# Mutating a minibinder against FMN-dependent NADH:quinone oxidoreductase

A phenylalanine sits in a loop of the target, its large aromatic ring flanked by an alanine and a leucine. Other loops at the same site carry glycines, charged residues and a tyrosine. The target is an FMN-dependent NADH:quinone oxidoreductase from Pseudomonadota, and the starting design is a minibinder of 77 residues.

Target sequence: MHILHIDCSPRRESHSRALSAAIVERLLEVAPGASIRRRDLGTQPLPHAVADYAIALSTPATLAAPPKGSLDVSEMLIQELEAADAIVIGTPMHNYTIPSSLKAWVDQVLRVGRTMKSTSAGKVGMLRDRPVFIGVASGGVFSGERANQPDFLTPYLSLALNSIGLKTLQFLPLQATAFLDHDQAASARGKALAAIDLTVMEERRNGGSRKAHRRPSAGPHHPLPALAGA

Starting binder sequence: MTVADLLDKFLSGELKQDPEAMAQASKLFDKYQDPKFDGLSEEDRQRRYEELAEEYGAASVEELLNSIDTMAINAPV

The two are predicted to dock like this:
């Protein structure tokens, strides 16, 4: 079993990194032989090759004969996803949504003809489904009854990952970190981890070859919050 | 301790190193998010915020709310 562990915070020590590391530890409890492949987008940002990449994706002709090397970063990142049996993403909330470092990754892995295809009924994901665990850290409150700011992270990232075929998503929020001391933050992290559904790992451990089994519907697992006041 | 003192400690990175200040910031946030604010008229909500601003030595409700928002927006995550 292979776990892809993605972090996005520009800080080497951060709440989102602590949360994603704790998620990985929980996965290793049920899959102790799993290997970890790390992708640190915060300290090792993706290279700037966007012009040739944009050209490669602009027409059917350039998709068929792209500029040399223009898809190398995208292909490498997609192969990391394909090789993974489970994915863990640690992300801060920046300006109501994902940080720019994670958006750069999204831009590289959402690729028509490789991870999604267009049909008359819309886009269809081409990747095999696999569990994705997303630890989200925010200084304020963006989900639940006490949300006082909008959440544009969860619906955006859900749509992006669904579009490539990743439908088994769990978001683990760590909120109000500006107002939690060390012990309170550890307690909040423990509560988020206690809510995790690890039964999705059993299908990957058994090789995922089950006829007659129905998987739960993928999608957002909570309603969009109301527009929060300041 | 005033909300300005809490904000100054937050911006300097000292807030979480000071257990009394951290406890006051946590208590302020709990009161700010108190469910008893739900269903209040705008006038009663404003009065409640004025009481909270006075408790934390804010010069105005605006200063109180801006200080809370600044801490929430700029928290390392």
């Amino acid at each position: 079993m292979h776990i892809l562990h993605i972090d996005c915070s520009p800080r080497r020590e951060s709440h989102s990194r602590a949360l994603s590391a704790a998620i990985v530890e929980r996965l290793l409890e049920v899959a102790p032989g799993a290997s970890i492949r790390r992708r640190d987008l915060g300290t090792q940002p993706l290279p700037h090759a966007v012009a040739d990449y944009a050209i490669a994706l602009s027409t059917p002709a350039t998709l068929a004969a792209p500029p040399k090397g223009s898809l190398d970063v995208s292909e490498m990142l997609i192969q990391e996803l394909e090789a993974a049996d489970a994915i863990v993403i640690g992300t801060p909330m920046h300006n109501y949504t994902i940080p720019s470092s994670l958006k750069a990754w999204v831009d590289q892995v959402l690729r028509v003809g490789r991870t999604m295809k267009s049909t008359s009924a819309g886009k269809v994901g081409m990747l095999r489904d696999r569990p994705v665990f997303i630890g989200v850290a925010s200084g304020g409150v963006f989900s639940g009854e006490r949300a006082n700011q909008p959440d544009f992270l969860t619906p955006y990232l859900s749509l992006a990952l669904n579009s490539i075929g990743l439908k088994t998503l769990q978001f683990l929020p760590l909120q109000a970190t500006a107002f939690l001391d060390h012990d309170q933050a550890a307690s909040a992290r423990g509560k988020a981890l206690a809510a995790i559904d690890l039964t999705v790992m059993e299908e990957r451990r058994n090789g995922g070859s089950r006829k007659a089994h129905r998987r739960p519907s993928a999608g957002p697992h909570h309603p969009l919050p109301a527009l929060a006041g300041a | 301790m005033t909300v300005a003192d809490l904000l100054d400690k937050f911006l300097s990175g000292e807030l979480k190193q000071d257990p009394e200040a951290m406890a006051q910031a946590s208590k302020l946030f709990d009161k700010y998010q108190d469910p008893k604010f739900d269903g209040l008229s705008e006038e009663d909500r404003q009065r409640r915020y004025e009481e909270l601003a006075e408790e934390y030595g804010a010069a105005s409700v605006e200063e109180l709310l801006n200080s809370i928002d600044t801490m929430a927006i700029n928290a390392p995550v």

All structures and outcomes here come from computational prediction rather than measurement, so real binding may differ. Each variant is compared with its parent, the best design up to that point. The first parent is the starting design, which cannot be placed on the target with any confidence.

## Gln33Gly

Replacing Gln33 in the binder's second helix with glycine is expected to reduce affinity. Neither parent nor variant has a reliable position on the target, so contacts cannot explain the result. Glycine's flexibility may weaken the helix, and the mutation is dropped.

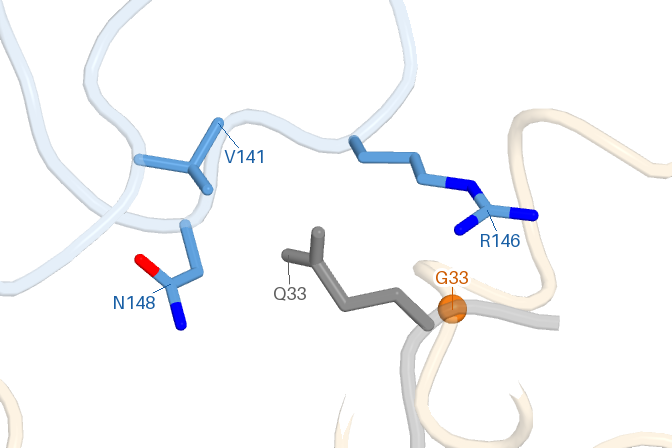
Gln33Gly, with the old side chain in gray, the new residue in orange, and target residues Val141, Arg146 and Asn148 in blue. In every panel, a dashed line is a polar contact in that particular model; the text goes by what most predictions agree on, which may be fewer bonds.

## Phe29Ile

Predicted affinity falls when Phe29, a turn earlier in the same helix, becomes isoleucine. The binding mode remains uncertain. Isoleucine offers less nonpolar surface than an aromatic ring and branches close to the backbone, either of which could matter. Phe29 stays.

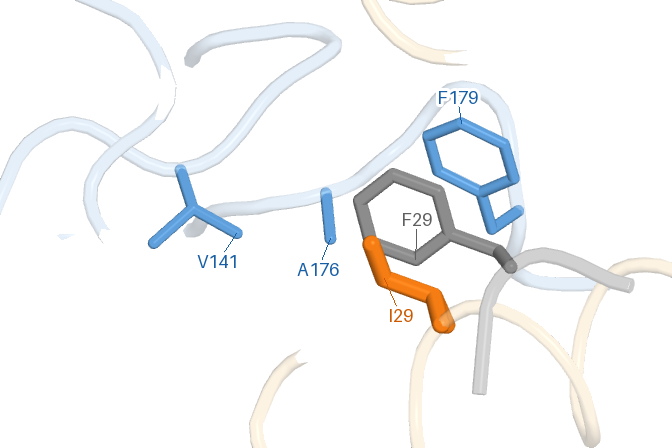
Phe29Ile, shown with target residues Val141, Ala176 and Phe179.

## Lys16Tyr/Ala72Tyr

Tyrosines replace Lys16 in a binder loop and Ala72 in the fourth helix, and the predicted effect is negative. The pair removes a positive charge and adds bulky rings without settling the binder on the target. The two effects cannot be separated, and neither mutation is kept.

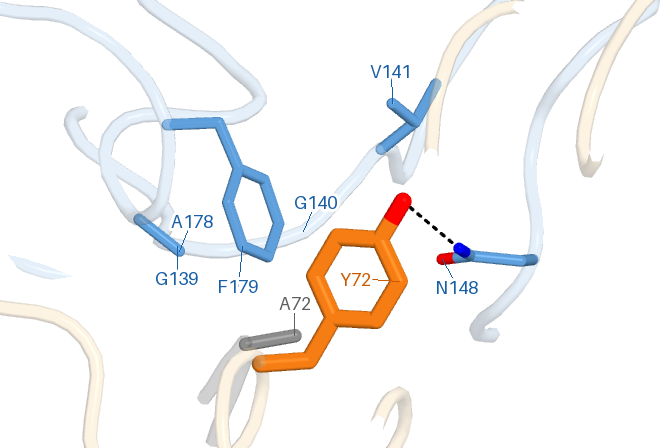
Ala72Tyr, with target residues Gly139, Gly140, Val141, Asn148, Ala178 and Phe179.

## Gln33Trp

With tryptophan at binder position 33, predicted binding is reduced. There are still no trustworthy contacts to compare. Both the smallest and the largest amino acid fare worse than glutamine, which may mean that a medium-sized polar side chain suits this position. Gln33 remains.

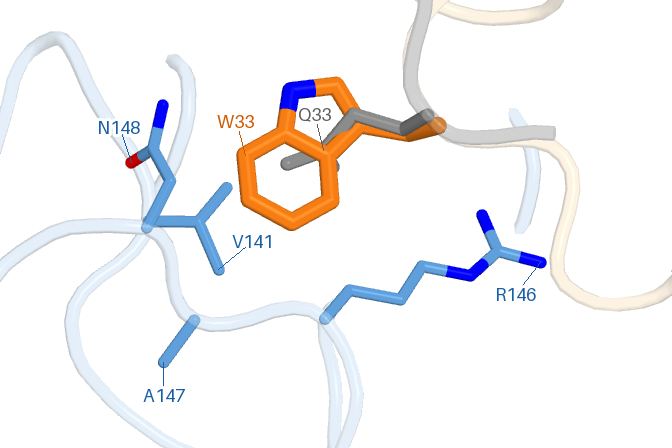
Gln33Trp, alongside target residues Val141, Arg146, Ala147 and Asn148.

## Ser26Glu

Changing Ser26 in the binder's second helix to glutamate has a negative predicted effect. A small hydroxyl side chain gives way to a longer, charged one, but without a dependable model of the complex the cause is unclear. The parent keeps its serine.

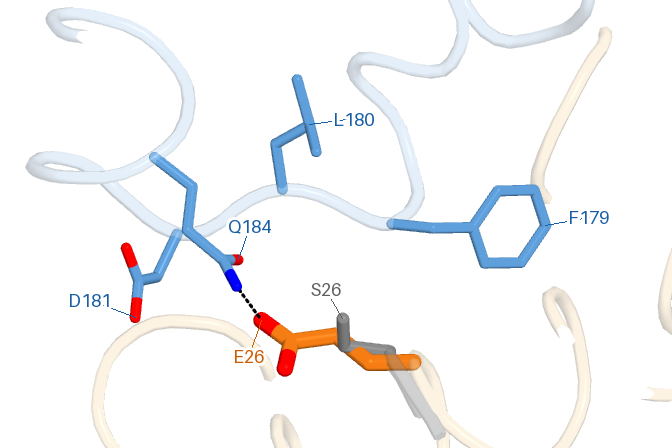
Ser26Glu, with Phe179, Leu180, Asp181 and Gln184 of the target.

## Phe29Val

Valine at binder position 29 is expected to reduce affinity, and the placement is again unresolved. Like isoleucine, valine is branched at its beta carbon and smaller than phenylalanine. Together the two variants suggest that being hydrophobic is not enough here, and Phe29 is retained.

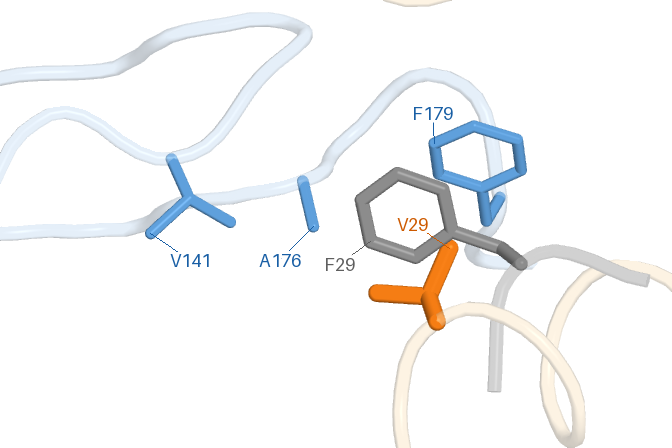
Phe29Val, shown with target residues Val141, Ala176 and Phe179.

## Ala75Glu

Glutamate replaces Ala75 in the binder's C-terminal loop, and predicted affinity rises. For the first time, the binder takes up a well-defined position. Glu75 hydrogen-bonds to the target's His15 and Thr177 and lies against both, as well as against Gly139 and Ala178.

Alanine's methyl group cannot form hydrogen bonds, whereas glutamate carries a good acceptor at the end of a longer chain. That combination plausibly anchors the binder's tail. This variant becomes the parent.

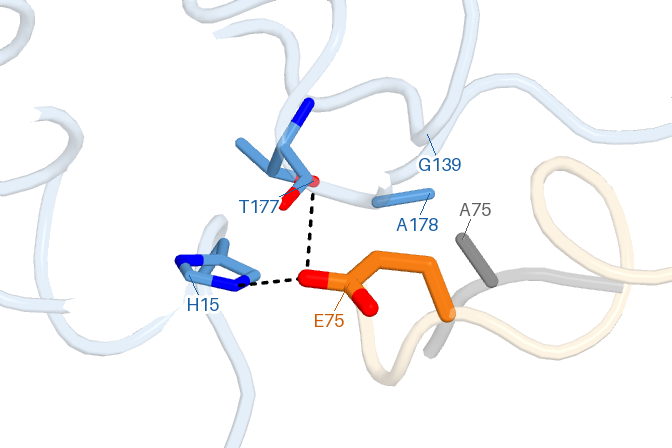
Ala75Glu, among target residues His15, Gly139, Thr177 and Ala178.

## Phe37Trp

Exchanging Phe37 for tryptophan at the end of the binder's second helix is expected to enhance affinity. Neither ring touches the target consistently, so direct contacts do not explain the gain.

The interface shifts elsewhere. Binder Ser26 gains a hydrogen bond to target Gln184, and binder Asp38 forms a salt bridge with target Arg146 while also nearing the like-charged Glu145. Binder Phe10 leaves target Ala178, and target His15 loses its packing with Glu75 and its backbone hydrogen bond with Pro76. The larger ring may act indirectly, by changing how the binder sits. Trp37 is carried forward with Glu75.

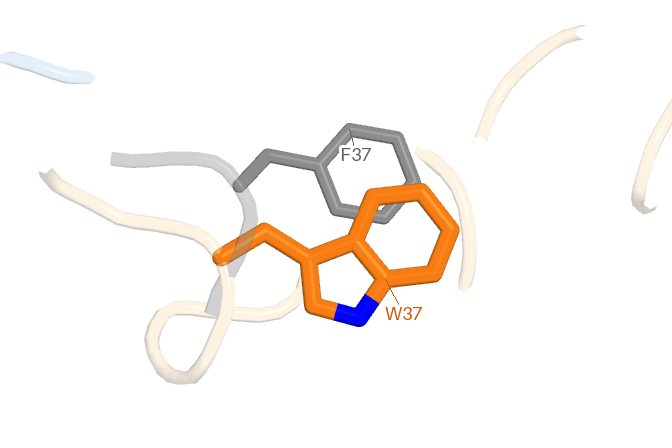
Phe37Trp, with the old binder superimposed on the new pose and no target residue near enough to draw.

## Val77Asn

Predicted affinity falls sharply when the binder's last residue, Val77, becomes asparagine. Valine hydrogen-bonds through its backbone to the target's His15 and Ser16 and nestles against Pro92, Ala137 and Ser138. Asparagine keeps these partners and adds hydrogen bonds to target Ser14 and Thr177.

Extra hydrogen bonds therefore need not help. A likely reason is that an amide must shed water to enter a partly nonpolar recess that suits valine better. Val77 stays.

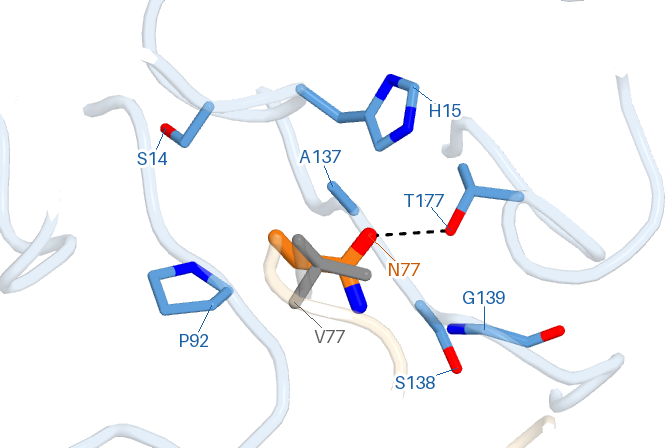
Val77Asn, with target residues Ser14, His15, Pro92, Ala137, Ser138, Gly139 and Thr177.

## Pro35Ala/Ile73Phe

Alanine replaces Pro35 in the binder's second helix, phenylalanine replaces Ile73 in the fourth, and the modelled interface improves greatly. Ile73 rests against the target's Tyr96, while Phe73 reaches Asn95 as well. Pro35 touches target Arg146, but Ala35 has no lasting contact.

Nearby, binder Gln33 and Lys36 gain hydrogen bonds to target Asn148 as binder Tyr32 loses its own, and binder Asp34 forms a salt bridge with Arg146. Binder Asp38 is no longer close to target Glu145, and binder Ile68 loses its packing against target Phe179.

Removing proline may let the helix present its polar residues better, and the new ring may cover Tyr96 more fully. Neither mutation can be credited alone, and both enter the parent.

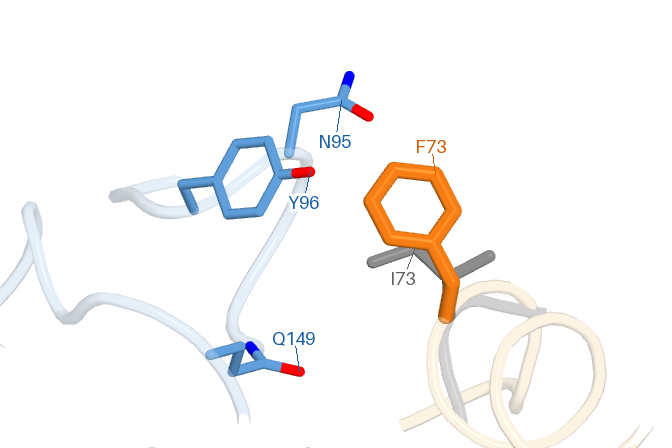
Ile73Phe, beside target residues Asn95, Tyr96 and Gln149.

## Met22Tyr/Met71Asp

The predicted effect of tyrosine at Met22 in the binder's second helix and aspartate at Met71 in the fourth is strongly negative. In the parent, both methionines lie against the target's Phe179, and Met22 also meets Leu180 and Asp181. The variant can no longer be placed reliably.

A charge beside the aromatic ring could be costly, as could a rigid tyrosine where a flexible methionine fits. Either or both may be responsible, and the methionines are kept.

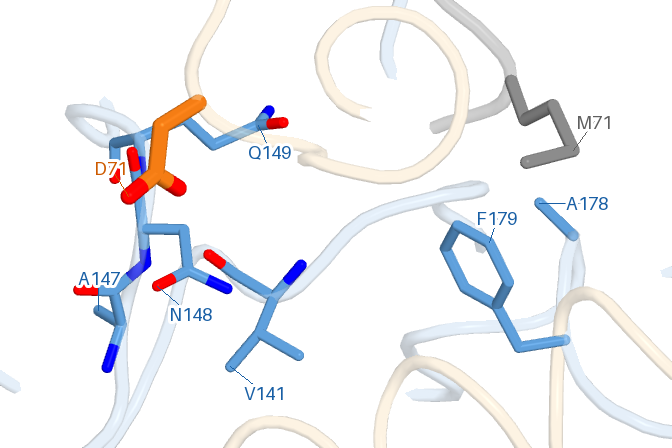
Met71Asp, with the variant overlaid on the parent's pose and target residues Val141, Ala147, Asn148, Gln149, Ala178 and Phe179 drawn.

## Lys16Arg/Ile68Pro

With arginine at Lys16 and proline at Ile68, predicted binding is greatly reduced. The parent's Lys16 reaches from its loop to hydrogen-bond with the backbone of target Thr177 and Leu180, whereas Ile68 only grazes Phe179. The variant has no well-defined binding mode.

Arginine preserves the charge, so proline disrupting the fourth helix is the more natural suspect, although this pairing cannot establish that. Both mutations are discarded.

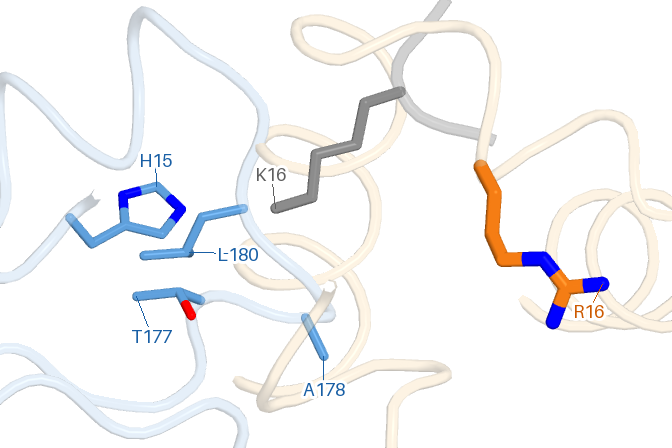
Lys16Arg, with the variant overlaid on the parent's pose beside target residues His15, Thr177, Ala178 and Leu180.

## Leu15Arg/Asp34Glu

The modelled interface deteriorates when the binder's loop residue Leu15 becomes arginine and its helical Asp34 becomes glutamate. Leu15 merely brushes target Ala178, while Arg15 hydrogen-bonds to that residue's backbone. Glu34, however, hardly contacts target Arg146, with which Asp34 forms a salt bridge.

The lost bridge may outweigh the new bond, a reminder that conserving charge does not conserve geometry. The two effects are not isolated, and the parent stands.

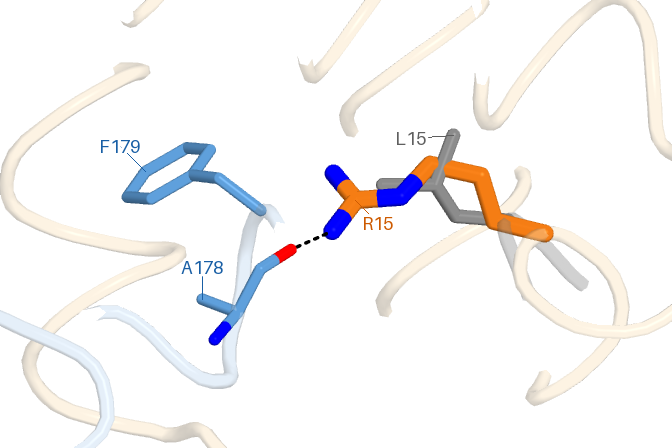
Leu15Arg, shown with target residues Ala178 and Phe179.

## Pro76Ala

Predicted binding is essentially unchanged when alanine replaces Pro76 in the binder's tail. Both residues lean on the target's Arg11, and alanine adds a hydrogen bond to it through its backbone. Binder Ala72 also gains a backbone hydrogen bond with target Gly140. These additions may be offset by a more flexible tail. With no clear gain, Pro76 stays.

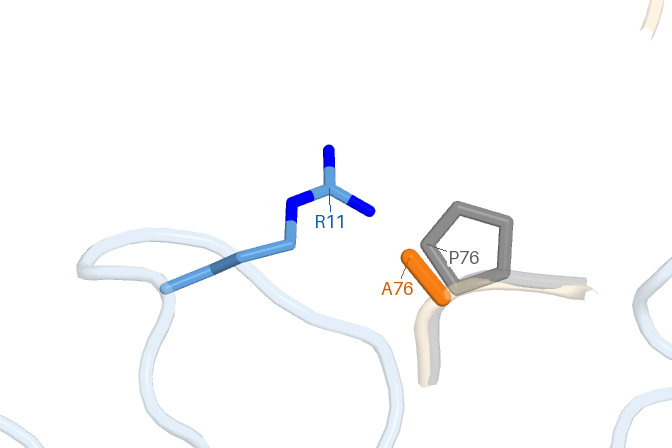
Pro76Ala, next to target residue Arg11.

## Trp37Phe

Returning binder position 37 to phenylalanine is expected to reduce affinity. In the current parent, Trp37 does reach the target: it rests on Arg146 and hydrogen-bonds to that residue's backbone and to Asn148. Phe37 touches both residues without these bonds, and binder Lys36 loses its bond to Asn148 too.

Tryptophan's ring NH, which phenylalanine lacks, probably helps here. It may not be the whole reason, since tryptophan is also favored in the earlier design, where it has no steady partner. Trp37 is retained.

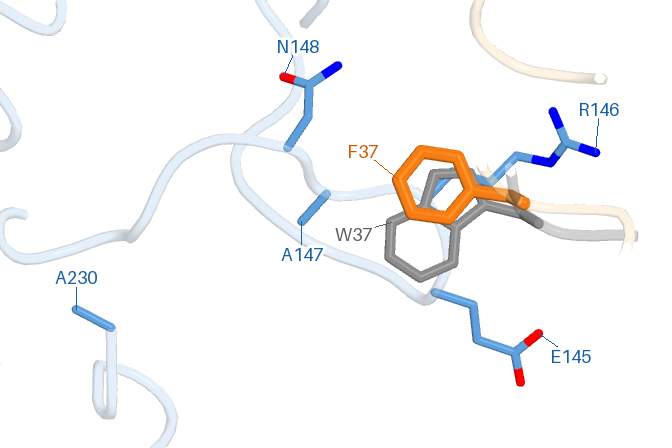
Trp37Phe, with target residues Glu145, Arg146, Ala147, Asn148 and Ala230.

## Ala72Ser

Serine replaces Ala72 in the binder's fourth helix, and predicted affinity falls steeply. Both residues sit against the target's Phe179, and Ser72 adds a backbone hydrogen bond with Gly140, so the contacts do not account for the loss. Burying a hydroxyl beside the ring may be unfavorable, and serine generally supports a helix less well than alanine does. Ala72 remains.

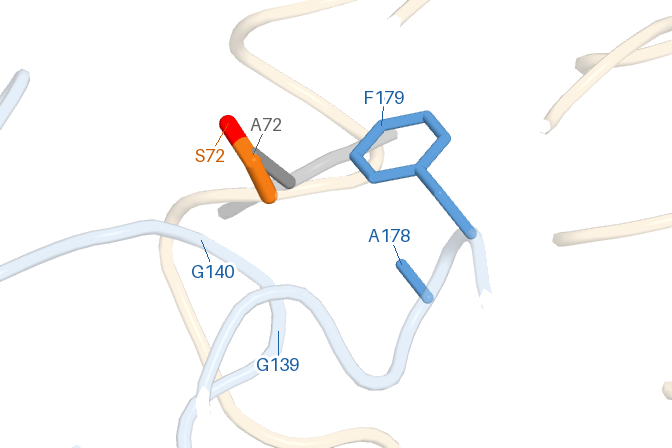
Ala72Ser, among target residues Gly139, Gly140, Ala178 and Phe179.

## Ser26Arg/Glu75His

Combining arginine at binder position 26 with histidine at position 75 has a strongly negative predicted effect. Ser26 in this parent hydrogen-bonds to the backbone of target Phe179, whereas Arg26 lies against that residue and bonds to Gln184. His75 keeps glutamate's packing and its bond to target Thr177 and adds a bond to the Ala178 backbone, but loses the one to His15. The backbone bond between binder Ala72 and target Gly140 also appears.

Losing the carboxylate's link to His15 is a plausible cause, given the result of Ala75Glu, though the bulky arginine may contribute. Neither mutation is kept.

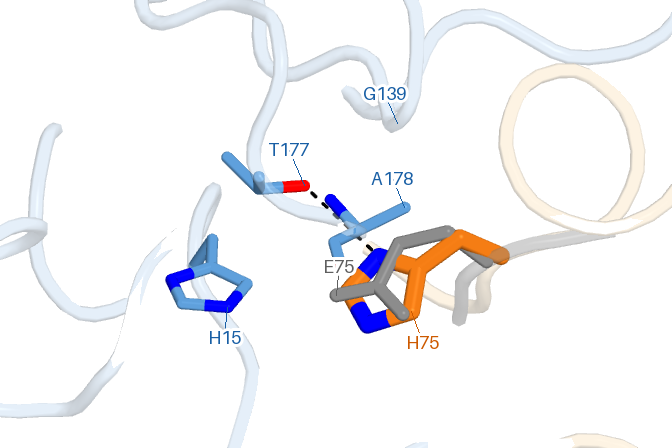
Glu75His, with target residues His15, Gly139, Thr177 and Ala178.

## The final design: Pro35Ala/Phe37Trp/Ile73Phe/Ala75Glu

The best design overall carries these four mutations. Its predicted binding is greatly improved over the start, and its interface is modelled with confidence.

Final binder sequence: MTVADLLDKFLSGELKQDPEAMAQASKLFDKYQDAKWDGLSEEDRQRRYEELAEEYGAASVEELLNSIDTMAFNEPV

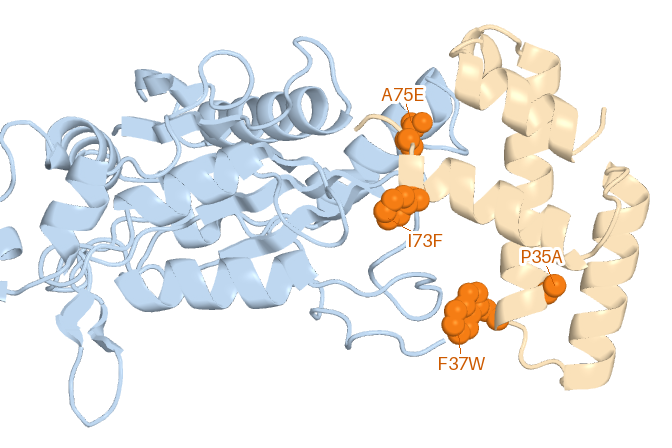
The whole final complex, with the target in pale blue, the binder in pale orange, and the side chains that differ from the start as orange spheres.

## What this target wants from a binder

Around the target's Phe179, the predictions favor nonpolar binder side chains: Met22, Phe29, Met71 and the small Ala72. Binder Lys16 and Ser26 complement them with hydrogen bonds to the backbone of the same target loop.

At the target's Arg146 and Asn148, the favored partners are polar. Binder Asp34 and Asp38 supply salt bridges, while Gln33, Lys36 and Trp37 supply hydrogen bonds. An aromatic residue at binder position 73, against target Asn95 and Tyr96, is favored in combination with alanine at 35.

In the binder's tail, the predictions favor glutamate at 75 for the target's His15 and Thr177, and valine at 77 for the recess at Pro92, Ala137 and Ser138. Position 76 accepts proline or alanine.

The predictions argue against polar replacements for Ala72 or Val77, even when these add hydrogen bonds, and against smaller branched residues at 29, glycine or tryptophan at 33, glutamate at 26 and phenylalanine at 37. Paired mutations suggest, less firmly, avoiding a charge at 71, proline in the fourth helix, a longer acid at 34 and the loss of the carboxylate at 75.